Designing a minibinder against recombination protein NinB

The target is recombination protein NinB, with this sequence: MTDIDLPGEGDTWRTIAQNRYQWPILHAWAKQKQWPINGEMMWITAEDYKDILTAAFEKETNPRIAKGYDGGIVMLGRRTSKYGKKKFAEWIEWLNAATAVTGIKVPASRWQWDEAA

The starting binder is: SNGMTVKELIDLLQKQVWDISNAFVEGKYGELRERINELSNTIAGMKDSEDVREIMKILSKMFVAASEEDDERIFDLLKQLVERMRSLLRKM

The predicted pose of the binder on its target:
Amino acid sequence: MTDIDLPGEGDTWRTIAQNRYQWPILHAWAKQKQWPINGEMMWITAEDYKDILTAAFEKETNPRIAKGYDGGIVMLGRRTSKYGKKKFAEWIEWLNAATAVTGIKVPASRWQWDEAA
Amino acid sequence: SNGMTVKELIDLLQKQVWDISNAFVEGKYGELRERINELSNTIAGMKDSEDVREIMKILSKMFVAASEEDDERIFDLLKQLVERMRSLLRKM
Repeated sequence: MTDIDLPGEGDTWRTIAQNRYQWPILHAWAKQKQWPINGEMMWITAEDYKDILTAAFEKETNPRIAKGYDGGIVMLGRRTSKYGKKKFAEWIEWLNAATAVTGIKVPASRWQWDEAA
Repeated sequence: SNGMTVKELIDLLQKQVWDISNAFVEGKYGELRERINELSNTIAGMKDSEDVREIMKILSKMFVAASEEDDERIFDLLKQLVERMRSLLRKM
């Protein structure tokens, strides 16, 4: 059988790098902040936070994005693997700013995302 | 050890590389070092070859980079690991 299953097949090295940046931040959100679900503060997943926060980012940078049925932002998360280098850098800058304002602490990293630019 | 089929070894090697990649993505350096050690132990039990020797060198460097929390170097070494592992697996 010639199918070898390893990381980095196709276009995935950039995705791995992107995920190294975004997922520690999203996991920090999941560990440190509850979110109101139907009026109750609940612990939700890092994946849920990605959906919420990409929707908020897209709204701020593209204000014509459709709103949910009741006028709120529906959890229409984006696959950040489809972001180009520039949009991903903007997403990370936005995410870092939101994280700082919220007071969430993220483990330190020496890797600077803008190195890909 | 001495009961593992070639297919089982191939599956284990692939899993262990994915474990390293996933630990890196999560930013979990302690887990990353553990996964590097697990693959090193598996590789150390294999028949000597150029690919085996190069993979051991890469893993040793990656362990140091993980201890230094040097993400750029870890990522570069992960790419090297994948390329050498692909070479090894094609020959198995």

All structures and binding effects here are model predictions, and experiments could show something different.

Trial 1. V25->I/E69->Q leaves predicted affinity about the same, so the starting binder remains the template, the best design so far on which each trial builds. On the binder's first helix, isoleucine keeps valine's contact with target N19 and also reaches target I16. In a binder loop, glutamine gives up the glutamate's faint contact with target R110. These small shifts appear to matter little together.

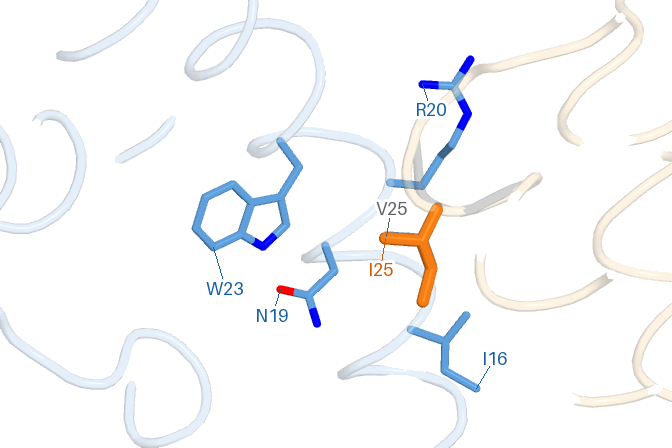
V25->I beside target I16, N19, R20 and W23, with the old side chain gray, the new one orange and target residues blue. In every panel, a dashed line is a polar contact in that particular model; only those that persist from model to model count as bonds in the text.

Trial 2. With V64->G/F75->L, predicted affinity falls, and the template stays. F75, on the binder's fourth helix, lies against target W13, I16, A17 and W111; the smaller leucine loses I16. Binder E26 also loses its hydrogen bond to target H27. Position 64 has no lasting target contact, but glycine can destabilize a helix, so either change could be responsible.

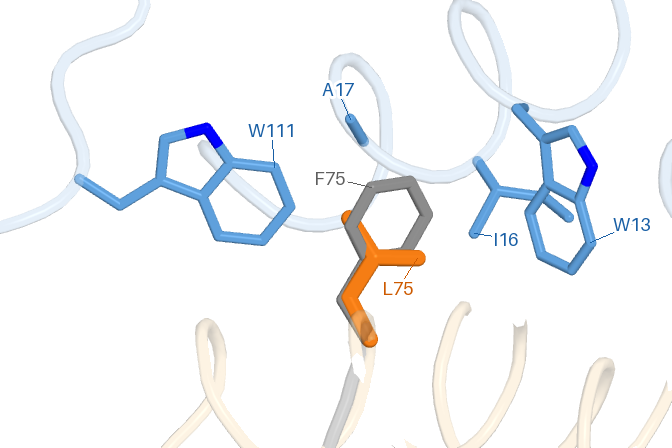
F75->L among target W13, I16, A17 and W111, with the old binder laid onto the new pose.

Trial 3. The predicted effect of K61->E/R84->Q is roughly neutral, and neither change is kept. These positions, on the binder's third and fourth helices, stay clear of the target before and after. That probably explains why removing their positive charges is tolerated.

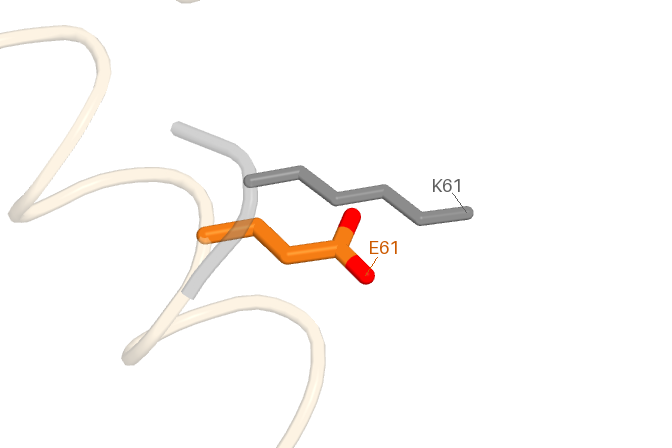
K61->E, with no target residue close enough to be drawn.

Trial 4. Y29->F/E72->L/V82->S is expected to help, and all three changes enter the template. On the fourth helix, leucine replaces a glutamate that sat near the like-charged target E115, and brings a nonpolar surface to target W111. Serine 82 trades valine's nonpolar contacts with target L6 and P7 for a hydrogen bond to the P7 backbone, while still touching target W13. On the second helix, phenylalanine gives up tyrosine's hydrogen bond to target R20. Relief of charge repulsion and the new backbone bond are plausible benefits, but the trial cannot separate them.

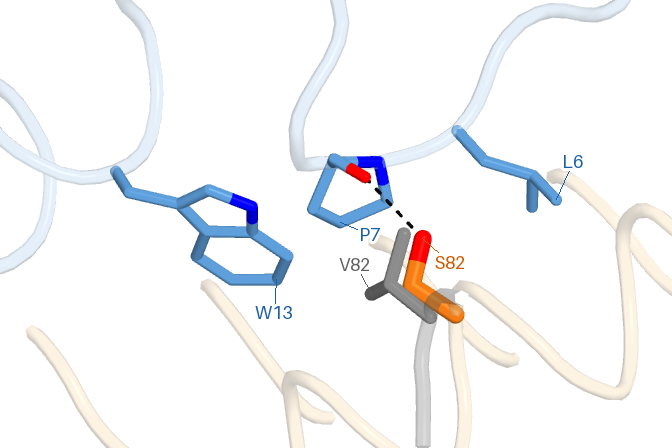
V82->S next to target L6, P7 and W13.

Trial 5. Predicted affinity falls sharply with S21->K, which is discarded. The small serine on the binder's first helix only grazes target P7 and I16. The lysine variant cannot be placed reliably on the target, so its contacts are unknown. A likely reading is that a long, charged side chain does not fit between these nonpolar neighbors.

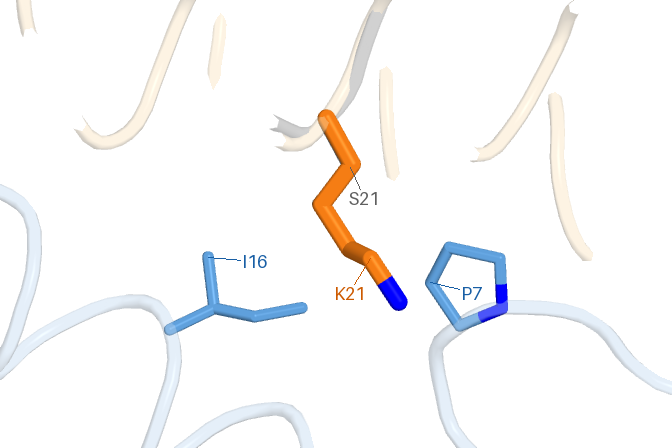
S21->K near target P7 and I16, with the variant laid onto the earlier design's pose.

Trial 6. W18->K/F24->W has a positive predicted effect, and both first-helix changes are carried forward. W18 made hydrogen bonds to target D5 and lay across target D5, L6 and P7; lysine replaces all this with a salt bridge to D5. Tryptophan 24 keeps phenylalanine's contacts with target I16, R20 and W111, along with the backbone hydrogen bond to R20. The charge pair may suit the acidic target loop, and the larger ring may fill its site better, though neither is tested alone.

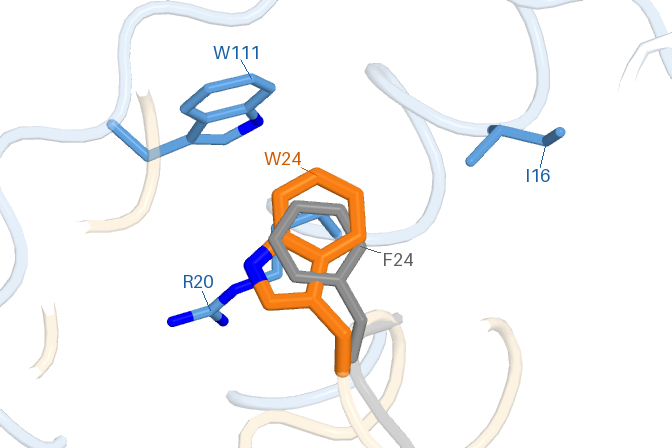
F24->W against target I16, R20 and W111.

Trial 7. W24->F/F29->Y is expected to hurt a great deal, so the template is unchanged. Phenylalanine 24 meets the same target residues as tryptophan, and tyrosine 29 recovers its hydrogen bond to target R20. The contacts do not explain the loss, and they show that an added hydrogen bond is no guarantee of a better design.

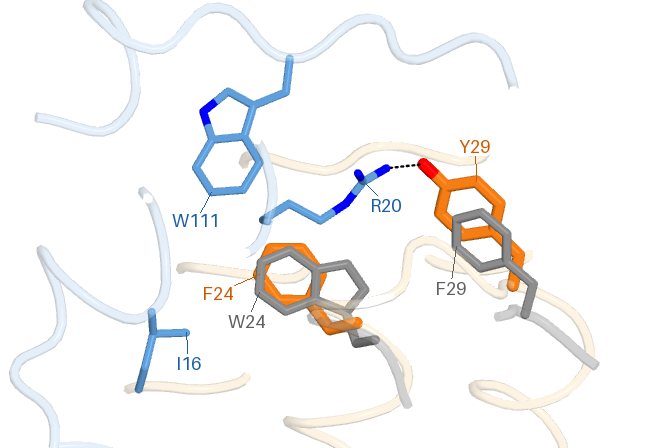
W24->F/F29->Y around target I16, R20 and W111.

Trial 8. Predicted affinity rises with L72->Y, and the tyrosine joins the template. Leucine at this fourth-helix position was by now only skimming target W111 and A116. Tyrosine rests against both and hydrogen-bonds to the backbone of target R110 and Q112. As the only change, it can take the credit, probably because it combines a broad ring with a hydroxyl that reaches the target's loop.

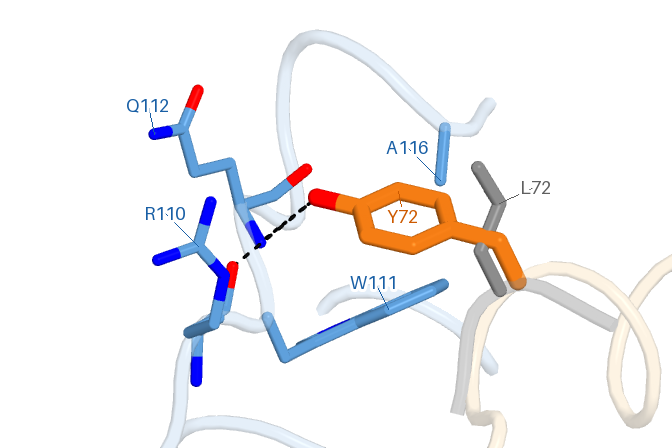
L72->Y beside target R110, W111, Q112 and A116.

Trial 9. For E26->F/D71->N/K79->N, the predicted effect is strongly negative, and nothing is kept. In the template, binder E26 touches target H27, D71 forms a salt bridge with target R20 and touches W111, and K79 lies along target W13. The variant's placement is too uncertain to read. Neutral asparagine cannot make the salt bridge, which is one possible cause among these changes.

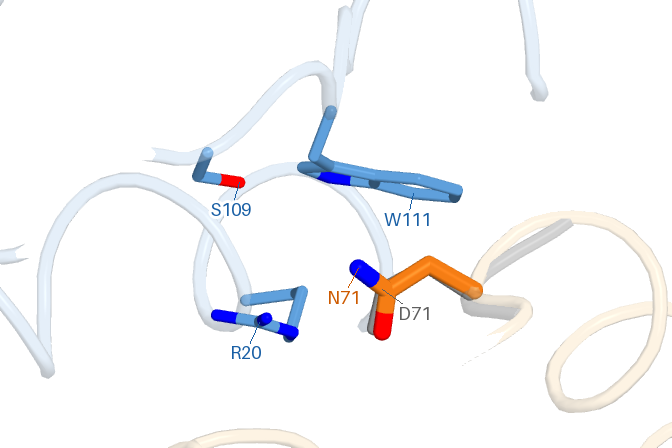
D71->N near target R20, S109 and W111, with the variant laid onto the earlier design's pose.

Trial 10. K18->R/K79->I/L89->N makes predicted affinity fall steeply, and the template stands. Again the model finds no dependable binding arrangement. Arginine could in principle keep K18's pairing with target D5, but branched isoleucine may fit target W13 less well than flexible lysine. Polar asparagine is also a poor substitute for L89, which meets the nonpolar target I4 and L6. The individual costs remain unknown.

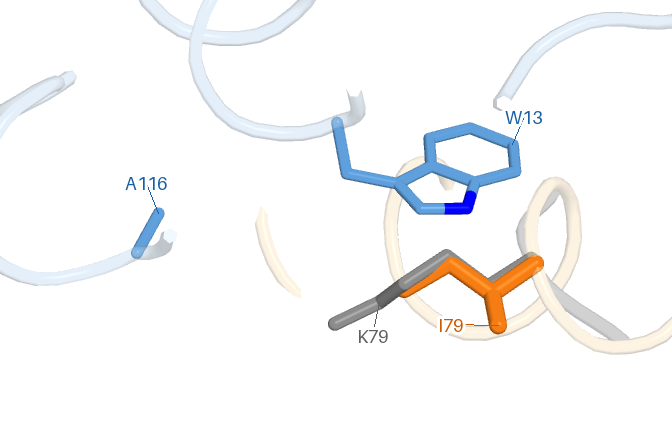
K79->I near target W13 and A116, with the variant laid onto the earlier design's pose.

Trial 11. The pair W24->F/L78->F is expected to hurt badly and is dropped. Position 24 keeps its target partners. On the fourth helix, phenylalanine 78 adds target P7 to leucine's contact with target W13, while binder S21 loses P7. The bulkier ring may crowd this spot, but the shared change with trial 7 also casts suspicion on losing W24.

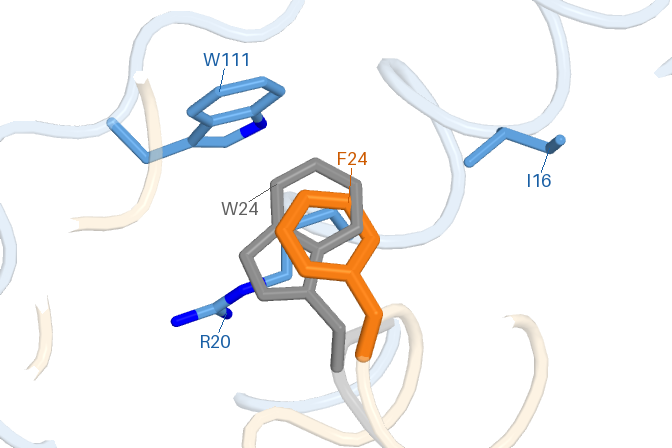
W24->F beside target I16, R20 and W111.

Trial 12. With K18->W/Y72->E, predicted affinity falls far below that of the template, which stays. Tryptophan 18 regains its hydrogen bonds and its spread over target D5, L6 and P7, at the cost of the salt bridge. Glutamate 72 loses tyrosine's backbone bonds and only brushes target W111, and binder F75 loses target A116. Trial 8 makes the missing tyrosine a likely contributor.

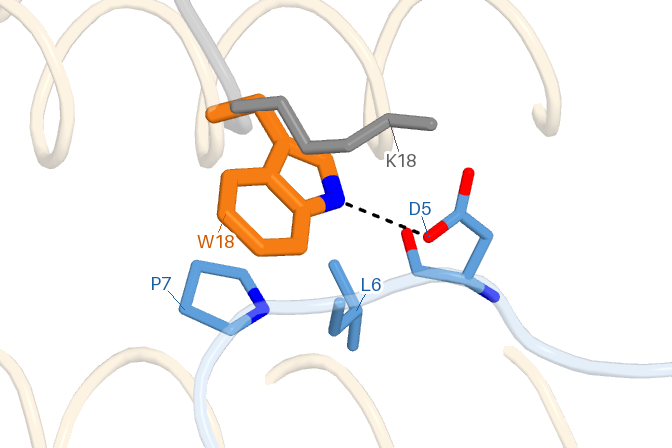
K18->W along target D5, L6 and P7.

Trial 13. E68->D/Y72->E/S82->V has a large negative predicted effect and is set aside. Aspartate 68, on the third helix, gains a backbone hydrogen bond with target R110. Valine 82 recovers nonpolar contact with target L6 and P7 but cannot bond to the P7 backbone as serine does. Glutamate 72 again has little hold on target W111. The gains apparently fail to make up for what tyrosine and serine supplied.

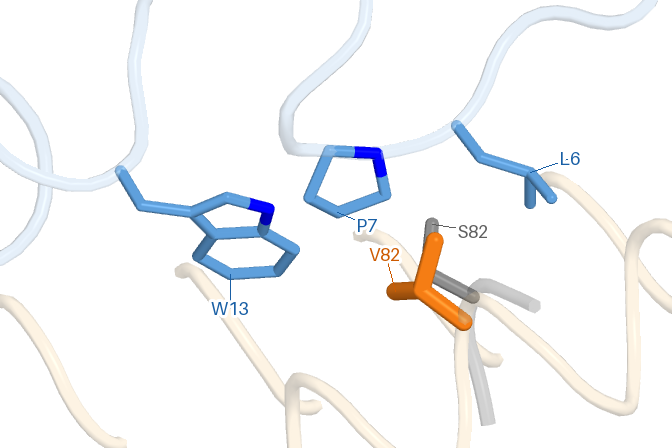
S82->V next to target L6, P7 and W13.

Trial 14. Predicted affinity falls a long way with K28->M/D71->E, so neither is adopted. Glutamate 71 keeps the salt bridge to target R20 and adds hydrogen bonds to target S109 and the W111 backbone, although binder Y72 loses target A116. Position 28, in the loop after the first helix, makes no persistent target contact with either side chain. The contacts alone do not account for so large a drop.

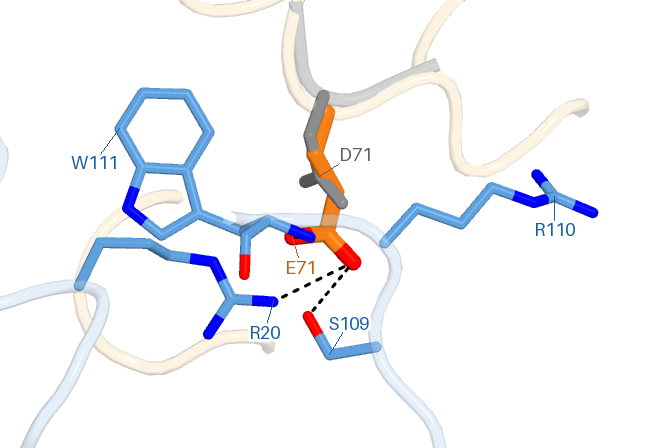
D71->E among target R20, S109, R110 and W111.

Trial 15. V25->L/F75->L is expected to hurt severely, leaving the template in place. There, binder V25 touches target N19 and W23, while F75 spans target W13, A17, W111 and A116. The variant yields no trustworthy complex. Together with trial 2, this suggests that leucine cannot replace the ring at 75, though it has a companion change both times.

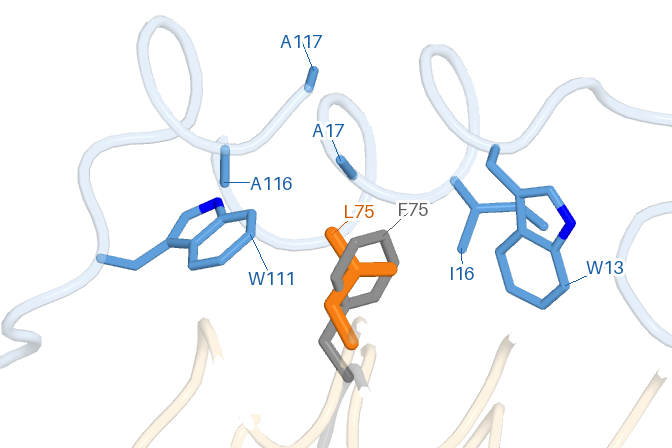
F75->L amid target W13, I16, A17, W111, A116 and A117.

Trial 16. The predicted effect of Q14->A/G27->L/D71->Q is strongly negative, and the changes are not kept. On the first helix, alanine loses glutamine's hydrogen bond to the target D5 backbone. Glutamine 71 reduces the salt bridge with target R20 to a hydrogen bond and leaves target W111. Leucine 27 gains contact with target R20, W23 and P24, but binder V25 and E26 lose target W23 and H27, respectively. Filling the space beside the loop glycine may displace its neighbors.

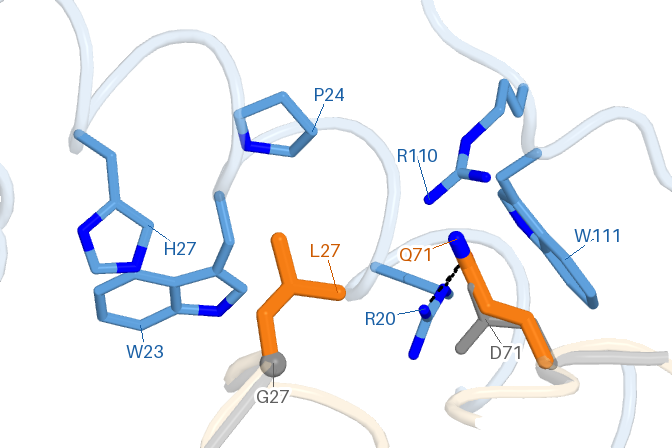
D71->Q/G27->L near target R20, W23, P24, H27, R110 and W111, with the old binder laid onto the new pose.

Trial 17. V25->W/F75->L/R86->L sends predicted affinity sharply down, and the template holds. The variant's position on the target is unresolved. Tryptophan may be too bulky for valine's place by target N19 and W23, and the ring at 75 is missing again. Leucine 86 also cannot form the salt bridge that arginine makes from the fourth helix to target E9. Any of these could contribute.

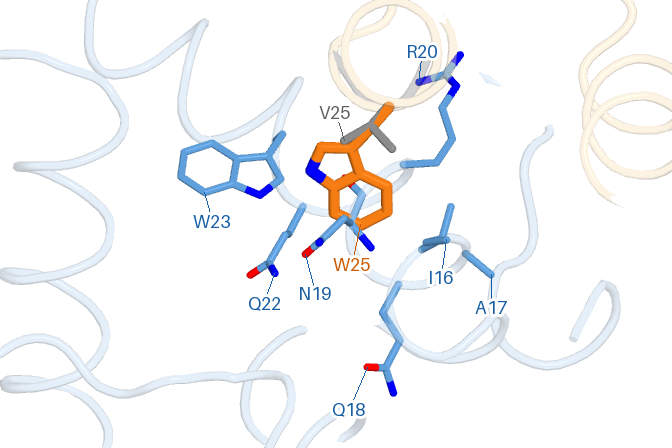
V25->W near target I16, N19, R20 and W23, with the variant laid onto the earlier design's pose.

Trial 18. Combining W24->F/Y72->E/L78->F is expected to hurt greatly, so the template is retained. As in trial 11, position 24 keeps its partners, and phenylalanine 78 reaches target P7 while binder S21 loses it. Glutamate 72 forfeits the bonds to the target R110 and Q112 backbone. The result agrees with earlier trials of these changes without separating their costs.

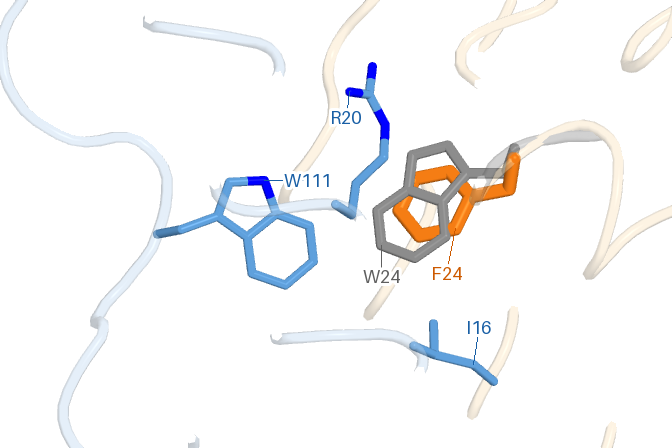
W24->F by target I16, R20 and W111, with the old binder laid onto the new pose.

Trial 19. With K28->T alone, predicted affinity falls substantially, and the lysine stays. Neither side chain holds a contact with the target, yet binder Y72 and F75 both lose target A116, and binder E26 gains target W23. The effect may be indirect, perhaps through the shape of the binder's loop. It also warns against blaming D71->E for trial 14, where K28 was replaced too.

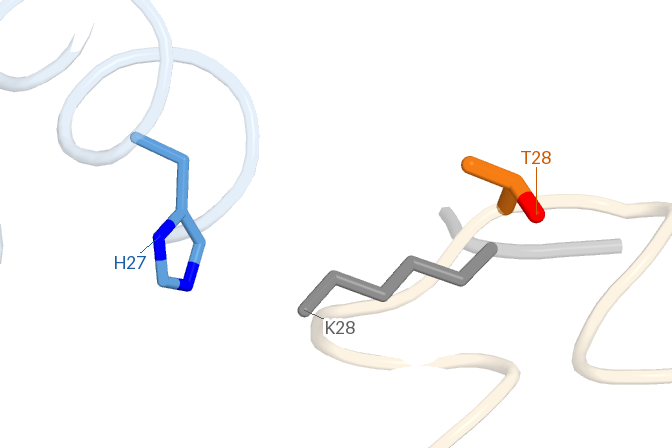
K28->T near target H27.

The best design overall is the template from trial 8. It carries W18->K/F24->W/Y29->F/E72->Y/V82->S, has a confidently modelled interface, and is predicted to bind far better than the start.

Its sequence is: SNGMTVKELIDLLQKQVKDISNAWVEGKFGELRERINELSNTIAGMKDSEDVREIMKILSKMFVAASEEDDYRIFDLLKQLSERMRSLLRKM

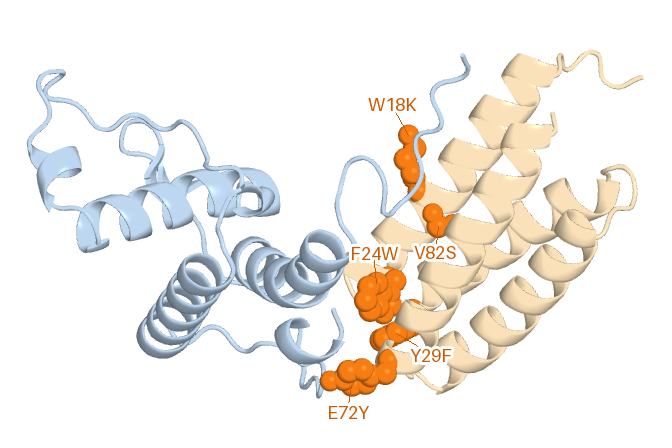
The whole final complex, with the target pale blue, the binder pale orange and side chains that differ from the start as orange spheres.

For this target, the predictions favor an interface carried by the binder's first and fourth helices, with aromatic side chains gathered around target W111. The clearest case is Y72, which offers both a ring and hydrogen bonds to the target backbone. W24 against target I16 and R20, and F75 between target W13 and W111, have support only from combined changes, as does F29 nearby.

Along the target's N-terminal loop, the favored design uses nonpolar V17, M85 and L89 to cover target I4, L6 and P7, with Q14 and S82 making hydrogen bonds to the backbone. Binder L78 and K79 flank target W13. Opposite charges pair binder K18 with target D5, binder D71 with target R20, and binder R86 with target E9.

The predictions argue against lysine at 21, where a small serine fits, and threonine in place of K28. More tentatively, they disfavor glutamate at 72, smaller side chains at 24 and 75, replacing D71, and extra bulk at 27 or 78. At 25, valine or isoleucine appears acceptable, while designs with leucine or tryptophan fare poorly. Added contacts alone do not reliably raise predicted affinity.